Nanobody changes against a DUF4440 domain-containing protein

Target, the DUF4440 domain-containing protein from Zhenhengia yiwuensis: MEVEELILTLEERLLNPEVRCSKQQLEELLDGEFVEFCSSGNIYIYDKDKVIDTQINLEVHNWRILDFKIKWISKECILATYMLVKYSMETKKYSLRSSIWRKQDLKWKMIFHQGTKINE

Starting nanobody binder, numbered sequentially along the chain: QVQLVESGGGSVQAGGSLRLSCAASGNTDDLDAMGWFRQGPGKEREGVASIDLDFSITYYTDSVKGRFTISQDNAKNTIYLQMNSLKPEDTAMYFCAGRAPRFTMTMTVEDVDYWGRGTQVTVSS

Co-folded model of the target and the binder:
């Protein structure tokens, strides 16, 4: 599996609500030092011990990654950029995304994410 | 900016019911989750219930499971908290909370981007 395809798969896992609701699955994908710059201007600092497993009452969702690209920053560090499209019943919401992935112990984990809303 | 306005608080006898409402206005596209937190006298503010606005995934703290129900309207600008079988220990100031999009689904007090002013719920024995 090419690294670009692997990183895309990991990004897609983080879109899955089952993953987002799981303490263990988030630990597999998020570095202990993970930080997110939220579109509100707030900074989220990940703390694995504060993540709570939740029940899922999932309806099928249709979120898509478009224009996925990677850039090698170093042998073990990748910048991923893409557009996220969230389709819900009668709406579409677009955002530009960037993530930094770091490889440690043969595993890629996300250390940084930022989303920027696209106003229509 | 997003503004959150709570209503529906009040006083009730133990075993009774109350329904809280929270209306969001302003740039509501900046929300991926809303929820309720509460703060009793001399206690830390704690999460009560939350709902993901995109997936309708709900979370409840253990002490309210089976008694409280969070829901949203079709426009997703208003959430509700139906509180049944109320106990004196549910007495608290209840705050509506809103969160900007991020990967984690759970909403802790540190995750909240927007707070309402709060509404008092008092449960007497």
């Amino acid at each position: 599996m090419e690294v670009e395809e692997l990183i895309l798969t990991l990004e897609e896992r983080l879109l899955n609500p089952e993953v987002r609701c799981s303490k263990q699955q988030l630990e597999e994908l998020l570095d202990g030092e993970f930080v997110e710059f939220c579109s509100s201007g707030n900074i989220y600092i990940y703390d694995k011990d504060k993540v709570i497993d939740t029940q899922i009452n999932l309806e099928v969702h249709n979120w898509r990654i478009l224009d996925f690209k990677i850039k090698w920053i170093s042998k073990e560090c990748i910048l991923a950029t893409y557009m996220l499209v969230k389709y819900s019943m009668e709406t579409k919401k677009y955002s530009l995304r960037s993530s930094i992935w770091r490889k440690q112990d043969l595993k890629w984990k996300m250390i940084f994410h930022q989303g920027t809303k696209i106003n229509e | 900016q997003v503004q959150l306005v709570e209503s529906g608080g009040g006083s009730v006898q133990a075993g009774g019911s109350l329904r809280l409402s929270c209306a969001a206005s302003g740039n509501t596209d900046d929300l991926d989750a809303m929820g309720w937190f509460r703060q009793g006298p001399g206690k830390e503010r704690e999460g009560v219930a939350s709902i993901d606005l995109d997936f309708s995934i709900t979370y409840y703290t253990d002490s309210v499971k089976g008694r409280f129900t969070i829901s949203q309207d079709n426009a997703k600008n208003t959430i509700y908290l139906q509180m049944n079988s109320l106990k004196p220990e549910d007495t608290a100031m209840y705050f509506c909370a809103g969160r900007a999009p991020r990967f984690t689904m759970t909403m802790t007090v540190e995750d909240v981007d927007y707070w309402g002013r709060g509404t008092q719920v008092t449960v007497s024995s």

All structures and effects described here came from a prediction model, and real binding may differ.

Mutant 1. Glutamine in place of Met105 and valine in place of Thr106, both in the binder's CDR3, were predicted to weaken binding. Met105 had rested on the target's Pro17, Arg20 and Cys21, with a backbone hydrogen bond to Arg20, while Thr106 lay against the target's Ile52. The mutant could not be placed reliably, leaving the cause unresolved.

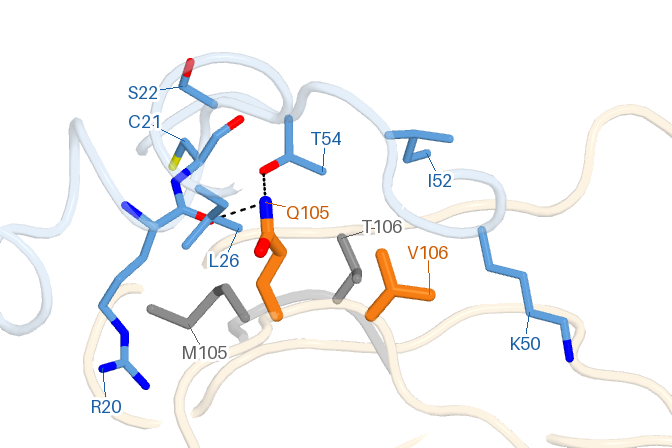
Gln105 and Val106 near the target's Arg20, Cys21 and Ile52, with old side chains gray, new ones orange and target residues blue. The close-ups each come from a single predicted structure, whose polar contacts are dashed; the text follows the consensus of the predictions, so the two can differ.

Mutant 2. Leucine in place of Phe55 (CDR2) and asparagine in place of Phe103 (CDR3) were expected to hurt greatly. The first ring had covered the target's Pro17, His61 and Trp63, and the second had sat among its Leu14, Phe34, Met110 and His113. No dependable pose emerged, but smaller side chains probably suited these largely nonpolar surfaces poorly.

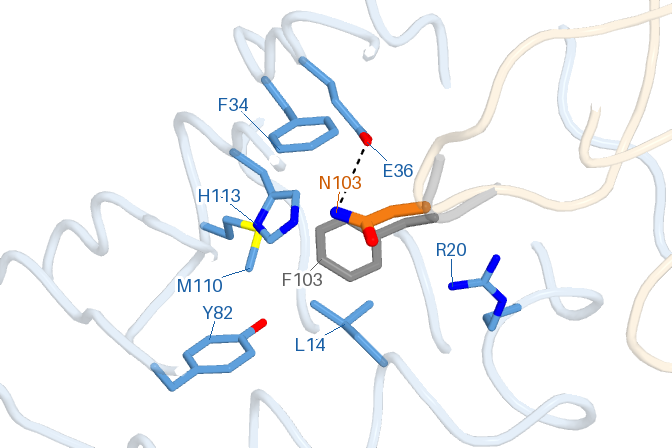
Asparagine in place of Phe103, with the target's Leu14, Phe34, Met110 and His113.

Mutant 3. With glutamine in place of Thr58 (CDR2) and histidine in place of Arg102 (CDR3), predicted binding was essentially unchanged. Residue 58 gave up a glancing contact with the target's Gln55. His102 kept arginine's packing on the target's Tyr44 but lost Cys38 and a backbone hydrogen bond to Arg20. New contacts from the binder's Phe103 may have compensated. The starting design remained the parent.

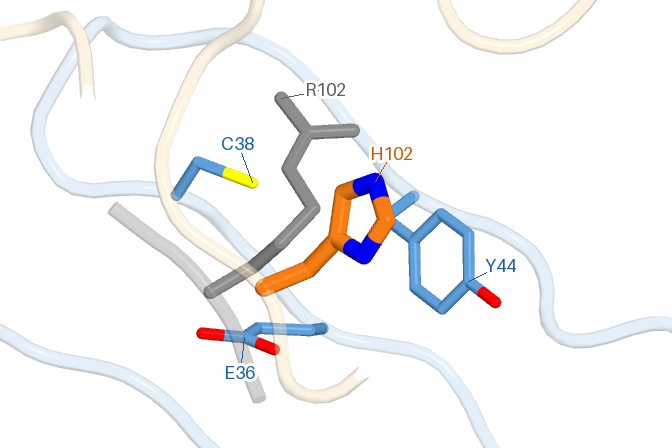
Histidine in place of Arg102, with the target's Glu36, Cys38 and Tyr44.

Mutant 4. Valine in place of Pro101, tyrosine in place of both Phe103 and Glu110, and isoleucine in place of Asp113, all in CDR3, were predicted to diminish binding. Glu110 had formed a salt bridge with the target's Lys50, and Asp113 a hydrogen bond with its Asn42. Removing those acidic groups may have mattered, though the pose was too uncertain to tell.

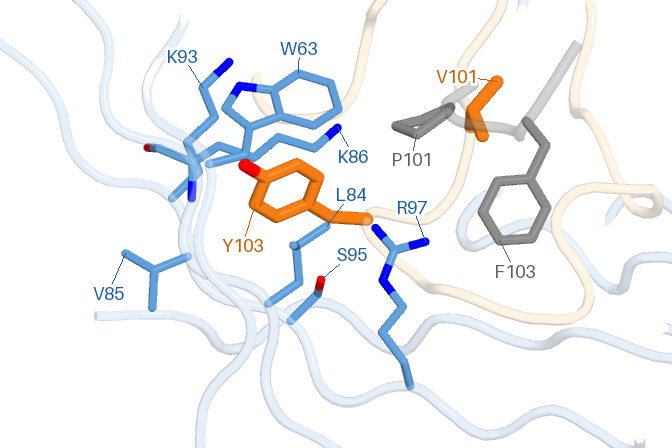
Tyr103 and Val101, laid onto the parent's pose, with the target's Trp63, Lys86 and Arg97.

Mutant 5. Glutamate in place of both Asp52 (CDR2) and Arg102 (CDR3) was expected to hurt. Asp52 had no stable target contact, whereas Arg102 had lain along the target's Cys38 and Tyr44. The charge reversal was a plausible cause, but the model offered no trustworthy arrangement to confirm it.

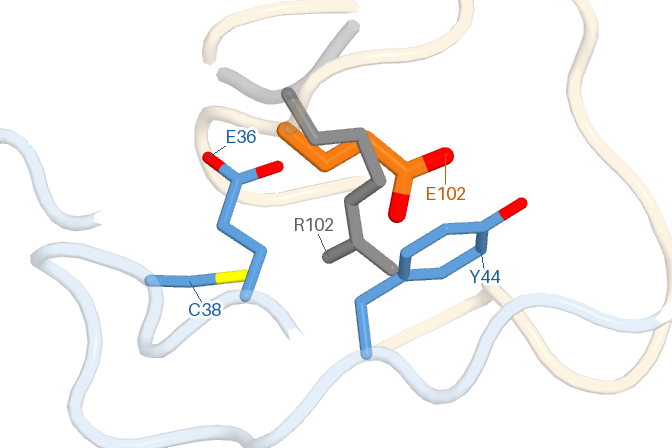
Glutamate in place of Arg102, with the target's Glu36, Cys38 and Tyr44.

Mutant 6. Leucine in place of Phe55 (CDR2), with tyrosine in place of Arg102, methionine in place of Phe103 and threonine in place of Asp113 (CDR3), was predicted to weaken binding. The pose was again uncertain. As in mutant 2, both well-packed phenylalanines were gone, suggesting that flexible nonpolar chains might not substitute for flat rings.

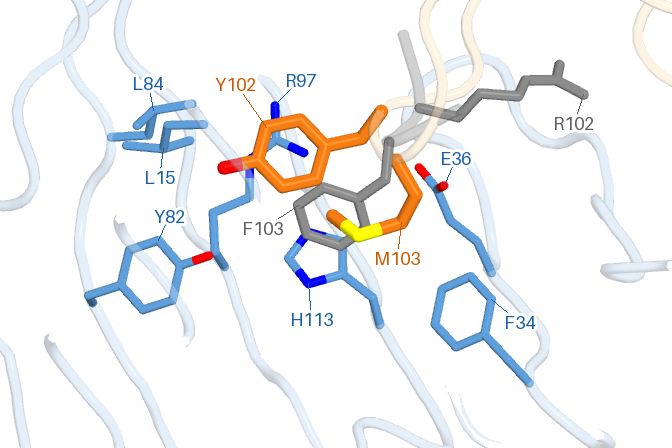
Met103 and Tyr102, with the target's Phe34, Glu36, Arg97 and His113.

Mutant 7. Glycine in place of Ser56 (CDR2) and isoleucine in place of Met107 (CDR3) were predicted to strengthen binding. Neither position held a steady target contact before or after, and the binder's Asp30 came away from the target's Ser40. The contacts did not explain the gain, though glycine might have eased a loop turn. This mutant became the parent.

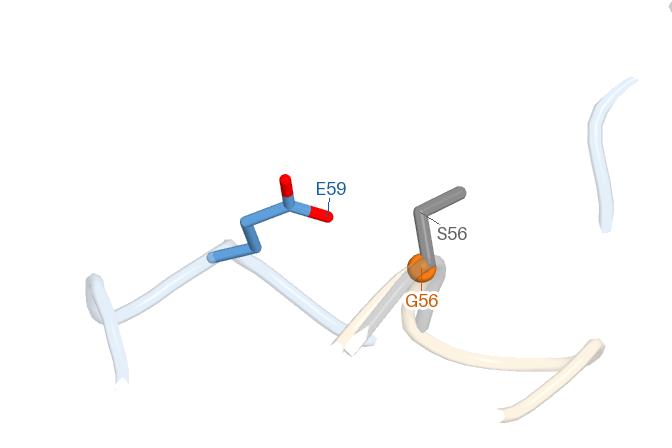
Glycine in place of Ser56, with the target's Glu59.

Mutant 8. Glutamate in place of Arg102, alone in CDR3, was predicted to diminish binding sharply. Arginine had packed on the target's Tyr44 and made a backbone hydrogen bond to its Arg20, whereas the mutant found no convincing pose. With its neighbors unchanged, the loop apparently could not accommodate the acid.

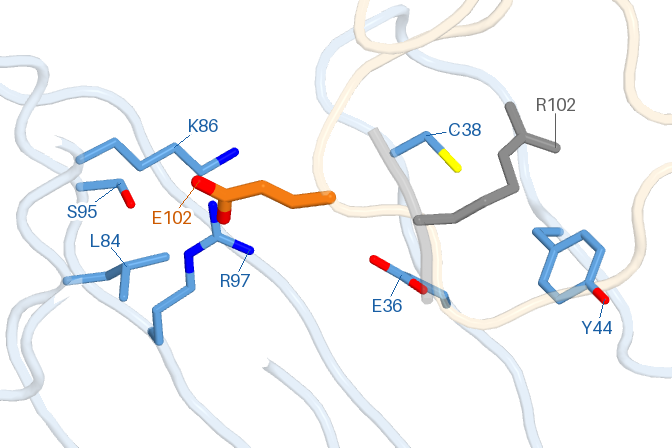
Glutamate in place of Arg102, laid onto the parent's pose, with the target's Glu36, Tyr44, Lys86 and Arg97.

Mutant 9. Alanine in place of both Pro101 and Thr104, glutamate in place of Arg102 and glutamine in place of Met105, all in CDR3, were predicted to boost binding. Glu102 now formed salt bridges with the target's Lys86 and Arg97 and backbone hydrogen bonds to Arg20 and Glu36, despite sitting near Glu36's like charge. Both alanines packed on the target's Tyr44, although threonine's hydrogen bond there was lost. Gln105 traded methionine's packing for hydrogen bonds to the target backbone at Arg20 and Ile52. Glu102 and Gln105 had each appeared in unfavorable mutants, so the smaller neighbors perhaps let the loop settle differently. All four changes were carried forward.

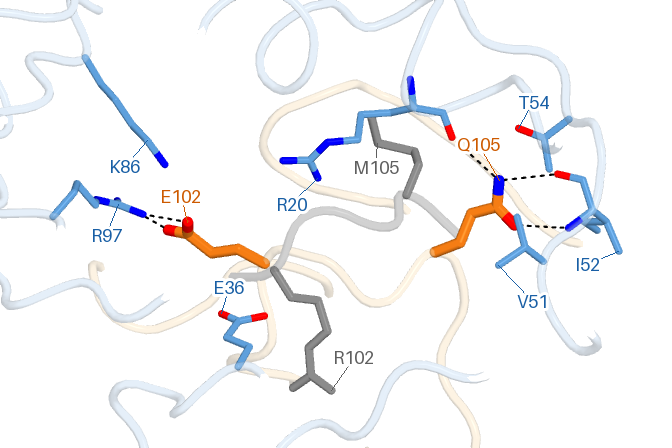
Gln105 and Glu102, with the target's Arg20, Glu36, Ile52, Lys86 and Arg97.

Mutant 10. Leucine in place of Ile57 (CDR2), with proline in place of Glu102, tyrosine in place of Phe103 and asparagine in place of Tyr114 (CDR3), was expected to hurt badly. Leu57 still lay on the target's Arg20 and Cys21, but Pro102 could not bridge to Lys86 and Arg97, and Tyr103 lost the target's Tyr44 and Met110. The missing charge and a hydroxyl in a nonpolar pocket were both plausible costs.

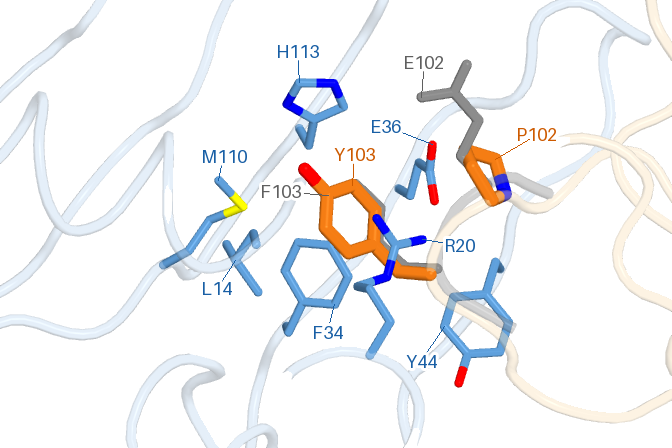
Tyr103 and Pro102, with the target's Leu14, Arg20, Phe34, Glu36 and Met110.

Mutant 11. Proline in place of Gln105 (CDR3) was predicted to weaken binding severely. It packed on the target's Leu26 and Val51 but lost glutamine's hydrogen bonds to the Arg20 and Ile52 backbone. Proline cannot donate such bonds and stiffens the loop, which likely outweighed new salt bridges elsewhere.

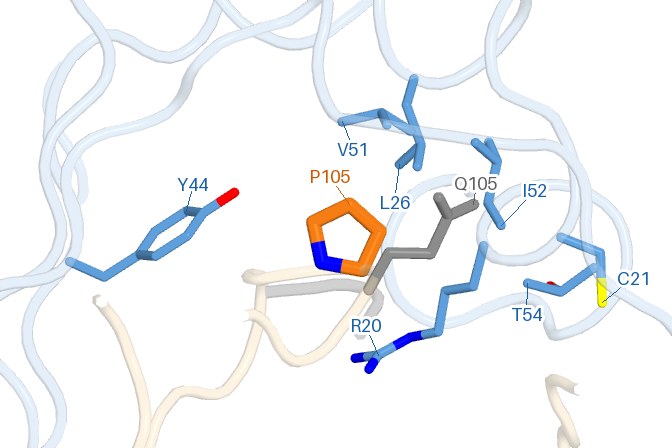
Proline in place of Gln105, with the target's Arg20, Leu26, Val51 and Ile52.

Mutant 12. Tyrosine in place of Asp30 (CDR1) and glutamate in place of Phe103 (CDR3) were predicted to diminish binding greatly, and the model settled on no reliable pose. Asp30 had touched the target's Ser39. The likelier problem was putting an acid where phenylalanine had filled a nonpolar pocket beside the target's Glu36.

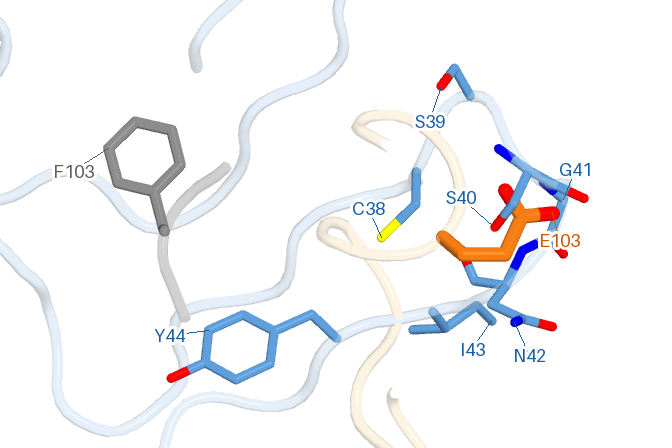
Glutamate in place of Phe103, laid onto the parent's pose, with the target's Cys38, Ser40, Asn42 and Tyr44.

Mutant 13. Isoleucine in place of Leu31 (CDR1) and glutamate in place of Val109 (CDR3) were expected to help. Neither position engaged the target consistently in either form, and the binder's Phe103 lost contact with the target's Tyr44, so the interface offered no explanation. Both changes entered the parent.

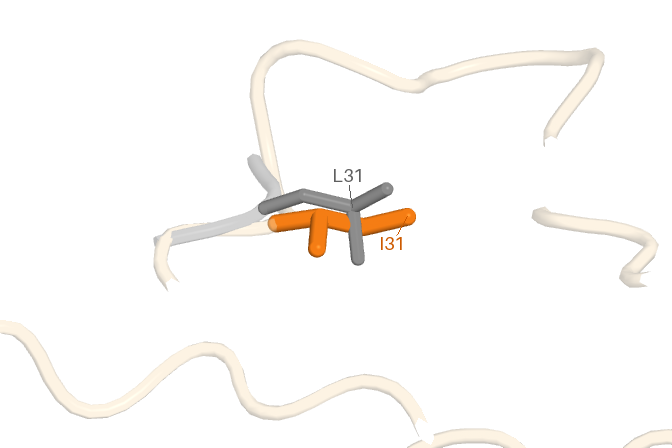
Isoleucine in place of Leu31, with no target residue near enough to show.

Mutant 14. Histidine in place of Asp32 (CDR1) was predicted to strengthen binding. Aspartate had no steady target partner, and histidine only grazed the target's Lys86. The benefit was perhaps indirect: the binder's Asp30 and Ala100 settled against the target's Ser40 and Cys38, respectively, although hydrogen bonds to its Lys117 and Ser40 were lost. The change was kept.

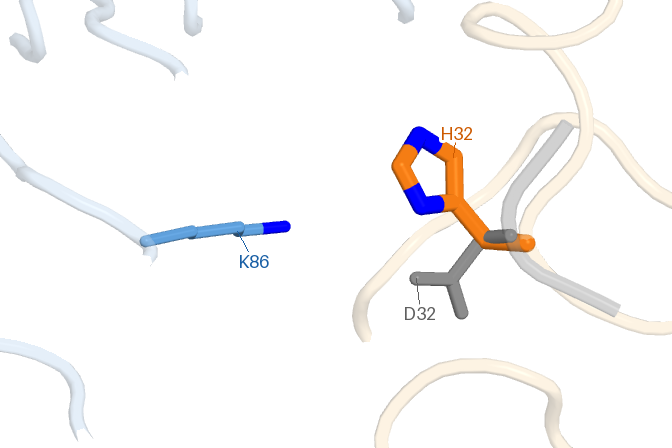
Histidine in place of Asp32, with the target's Lys86.

Mutant 15. Lysine in place of Asp30 (CDR1), with asparagine in place of both Glu102 and Asp113 and histidine in place of Tyr114 (CDR3), was expected to hurt considerably. Lys30 lost the salt bridge to the target's Lys117, and Asn102 those to Lys86 and Arg97. Asn113 still hydrogen-bonded to the target's Asn42, so lost charge pairing at the other positions seemed the likelier cause.

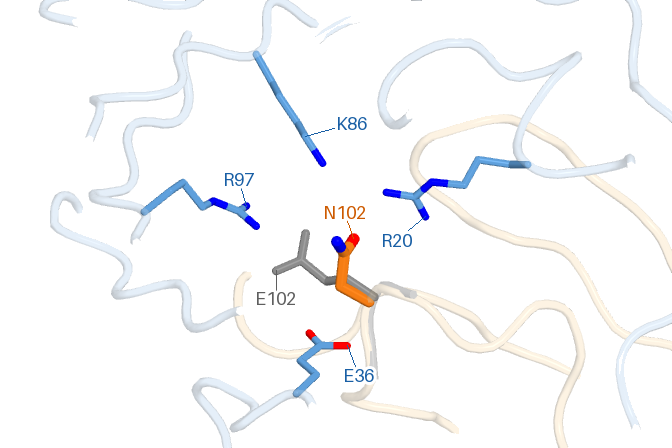
Asparagine in place of Glu102, with the target's Arg20, Glu36, Lys86 and Arg97.

Mutant 16. For leucine in place of Asp54 (CDR2) and asparagine in place of Glu102 (CDR3), the prediction was much weaker binding. Leu54 shifted from the target's Trp63 and Lys86 to its His61. Asn102 gained a hydrogen bond to the target's Glu36, but this apparently could not make up for leaving Lys86 and Arg97 without these acidic partners.

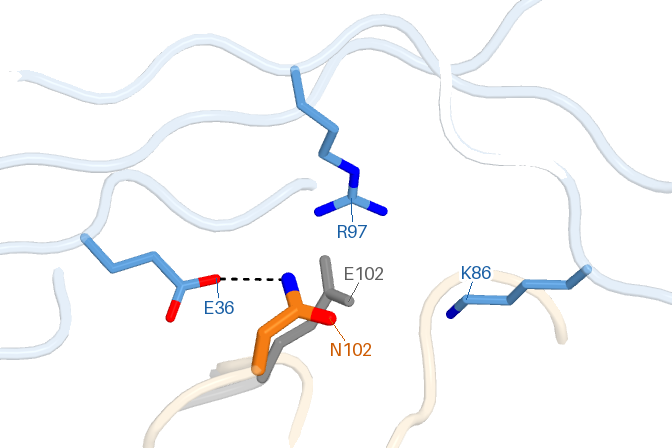
Asparagine in place of Glu102, with the target's Glu36, Lys86 and Arg97.

Mutant 17. Methionine in place of Ala101 and glutamine in place of Asp113, both in CDR3, were predicted to diminish binding. Met101 kept the target's Tyr44 and reached Cys38, which the binder's Ala100 no longer touched. Gln113 stayed against the target's Asn42 but lost the hydrogen bond. Either crowding or that missing bond could have been responsible.

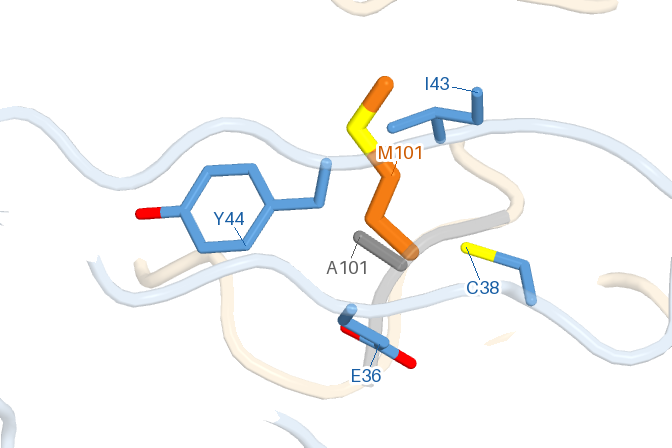
Methionine in place of Ala101, with the target's Cys38 and Tyr44.

Mutant 18. Tyrosine in place of His32 (CDR1), with serine in place of Ala104, leucine in place of Gln105 and methionine in place of Ile107 (CDR3), was predicted to weaken binding. Tyr32 only brushed the target, Ser104 stayed on its Tyr44, and Met107 made no lasting contact. Leu105 packed on the target's Arg20, Cys21 and Leu26 but lacked glutamine's hydrogen bonds, a possible cost that echoed mutant 11.

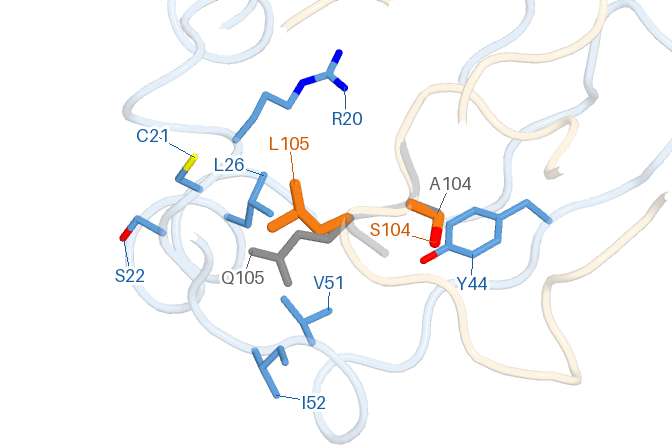
Leu105 and Ser104, with the target's Arg20, Cys21, Leu26, Tyr44 and Ile52.

Mutant 14 was the best design overall, with a confidently modelled interface and far stronger predicted binding than the start. It carried the changes Ile31, His32, Gly56, Ala101, Glu102, Ala104, Gln105, Ile107 and Glu109.

Final sequence: QVQLVESGGGSVQAGGSLRLSCAASGNTDDIHAMGWFRQGPGKEREGVASIDLDFGITYYTDSVKGRFTISQDNAKNTIYLQMNSLKPEDTAMYFCAGRAAEFAQTITEEDVDYWGRGTQVTVSS

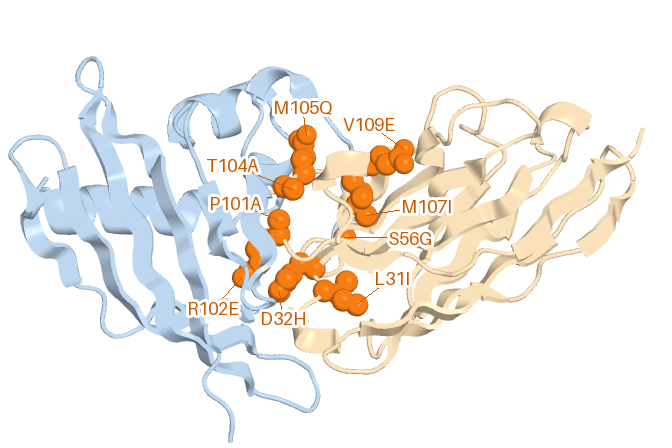
The whole final complex, with the target pale blue, the binder pale orange and side chains that differ from the start as orange spheres.

The predictions favored phenylalanine at binder position 103, in the target's Leu14, Phe34, Met110 and His113 pocket, and at 55, over its Pro17, His61 and Trp63. Every mutant replacing either fared worse, though always alongside other changes. Around these rings they favored acids facing the target's basic residues: Asp54 toward Lys86, Glu102 toward Lys86 and Arg97, Asp30 toward Lys117 and Glu110 toward Lys50. Glu102 was favorable only together with small side chains at 101 and 104, against the target's Tyr44, and a glutamine at 105 that could hydrogen-bond to the target backbone. Position 113 appeared to want a short hydrogen-bonding partner for the target's Asn42. The predictions argued against introducing Glu102 alone, removing its charge once the loop accommodated it, placing proline at 105, or putting polar groups in the Phe103 pocket.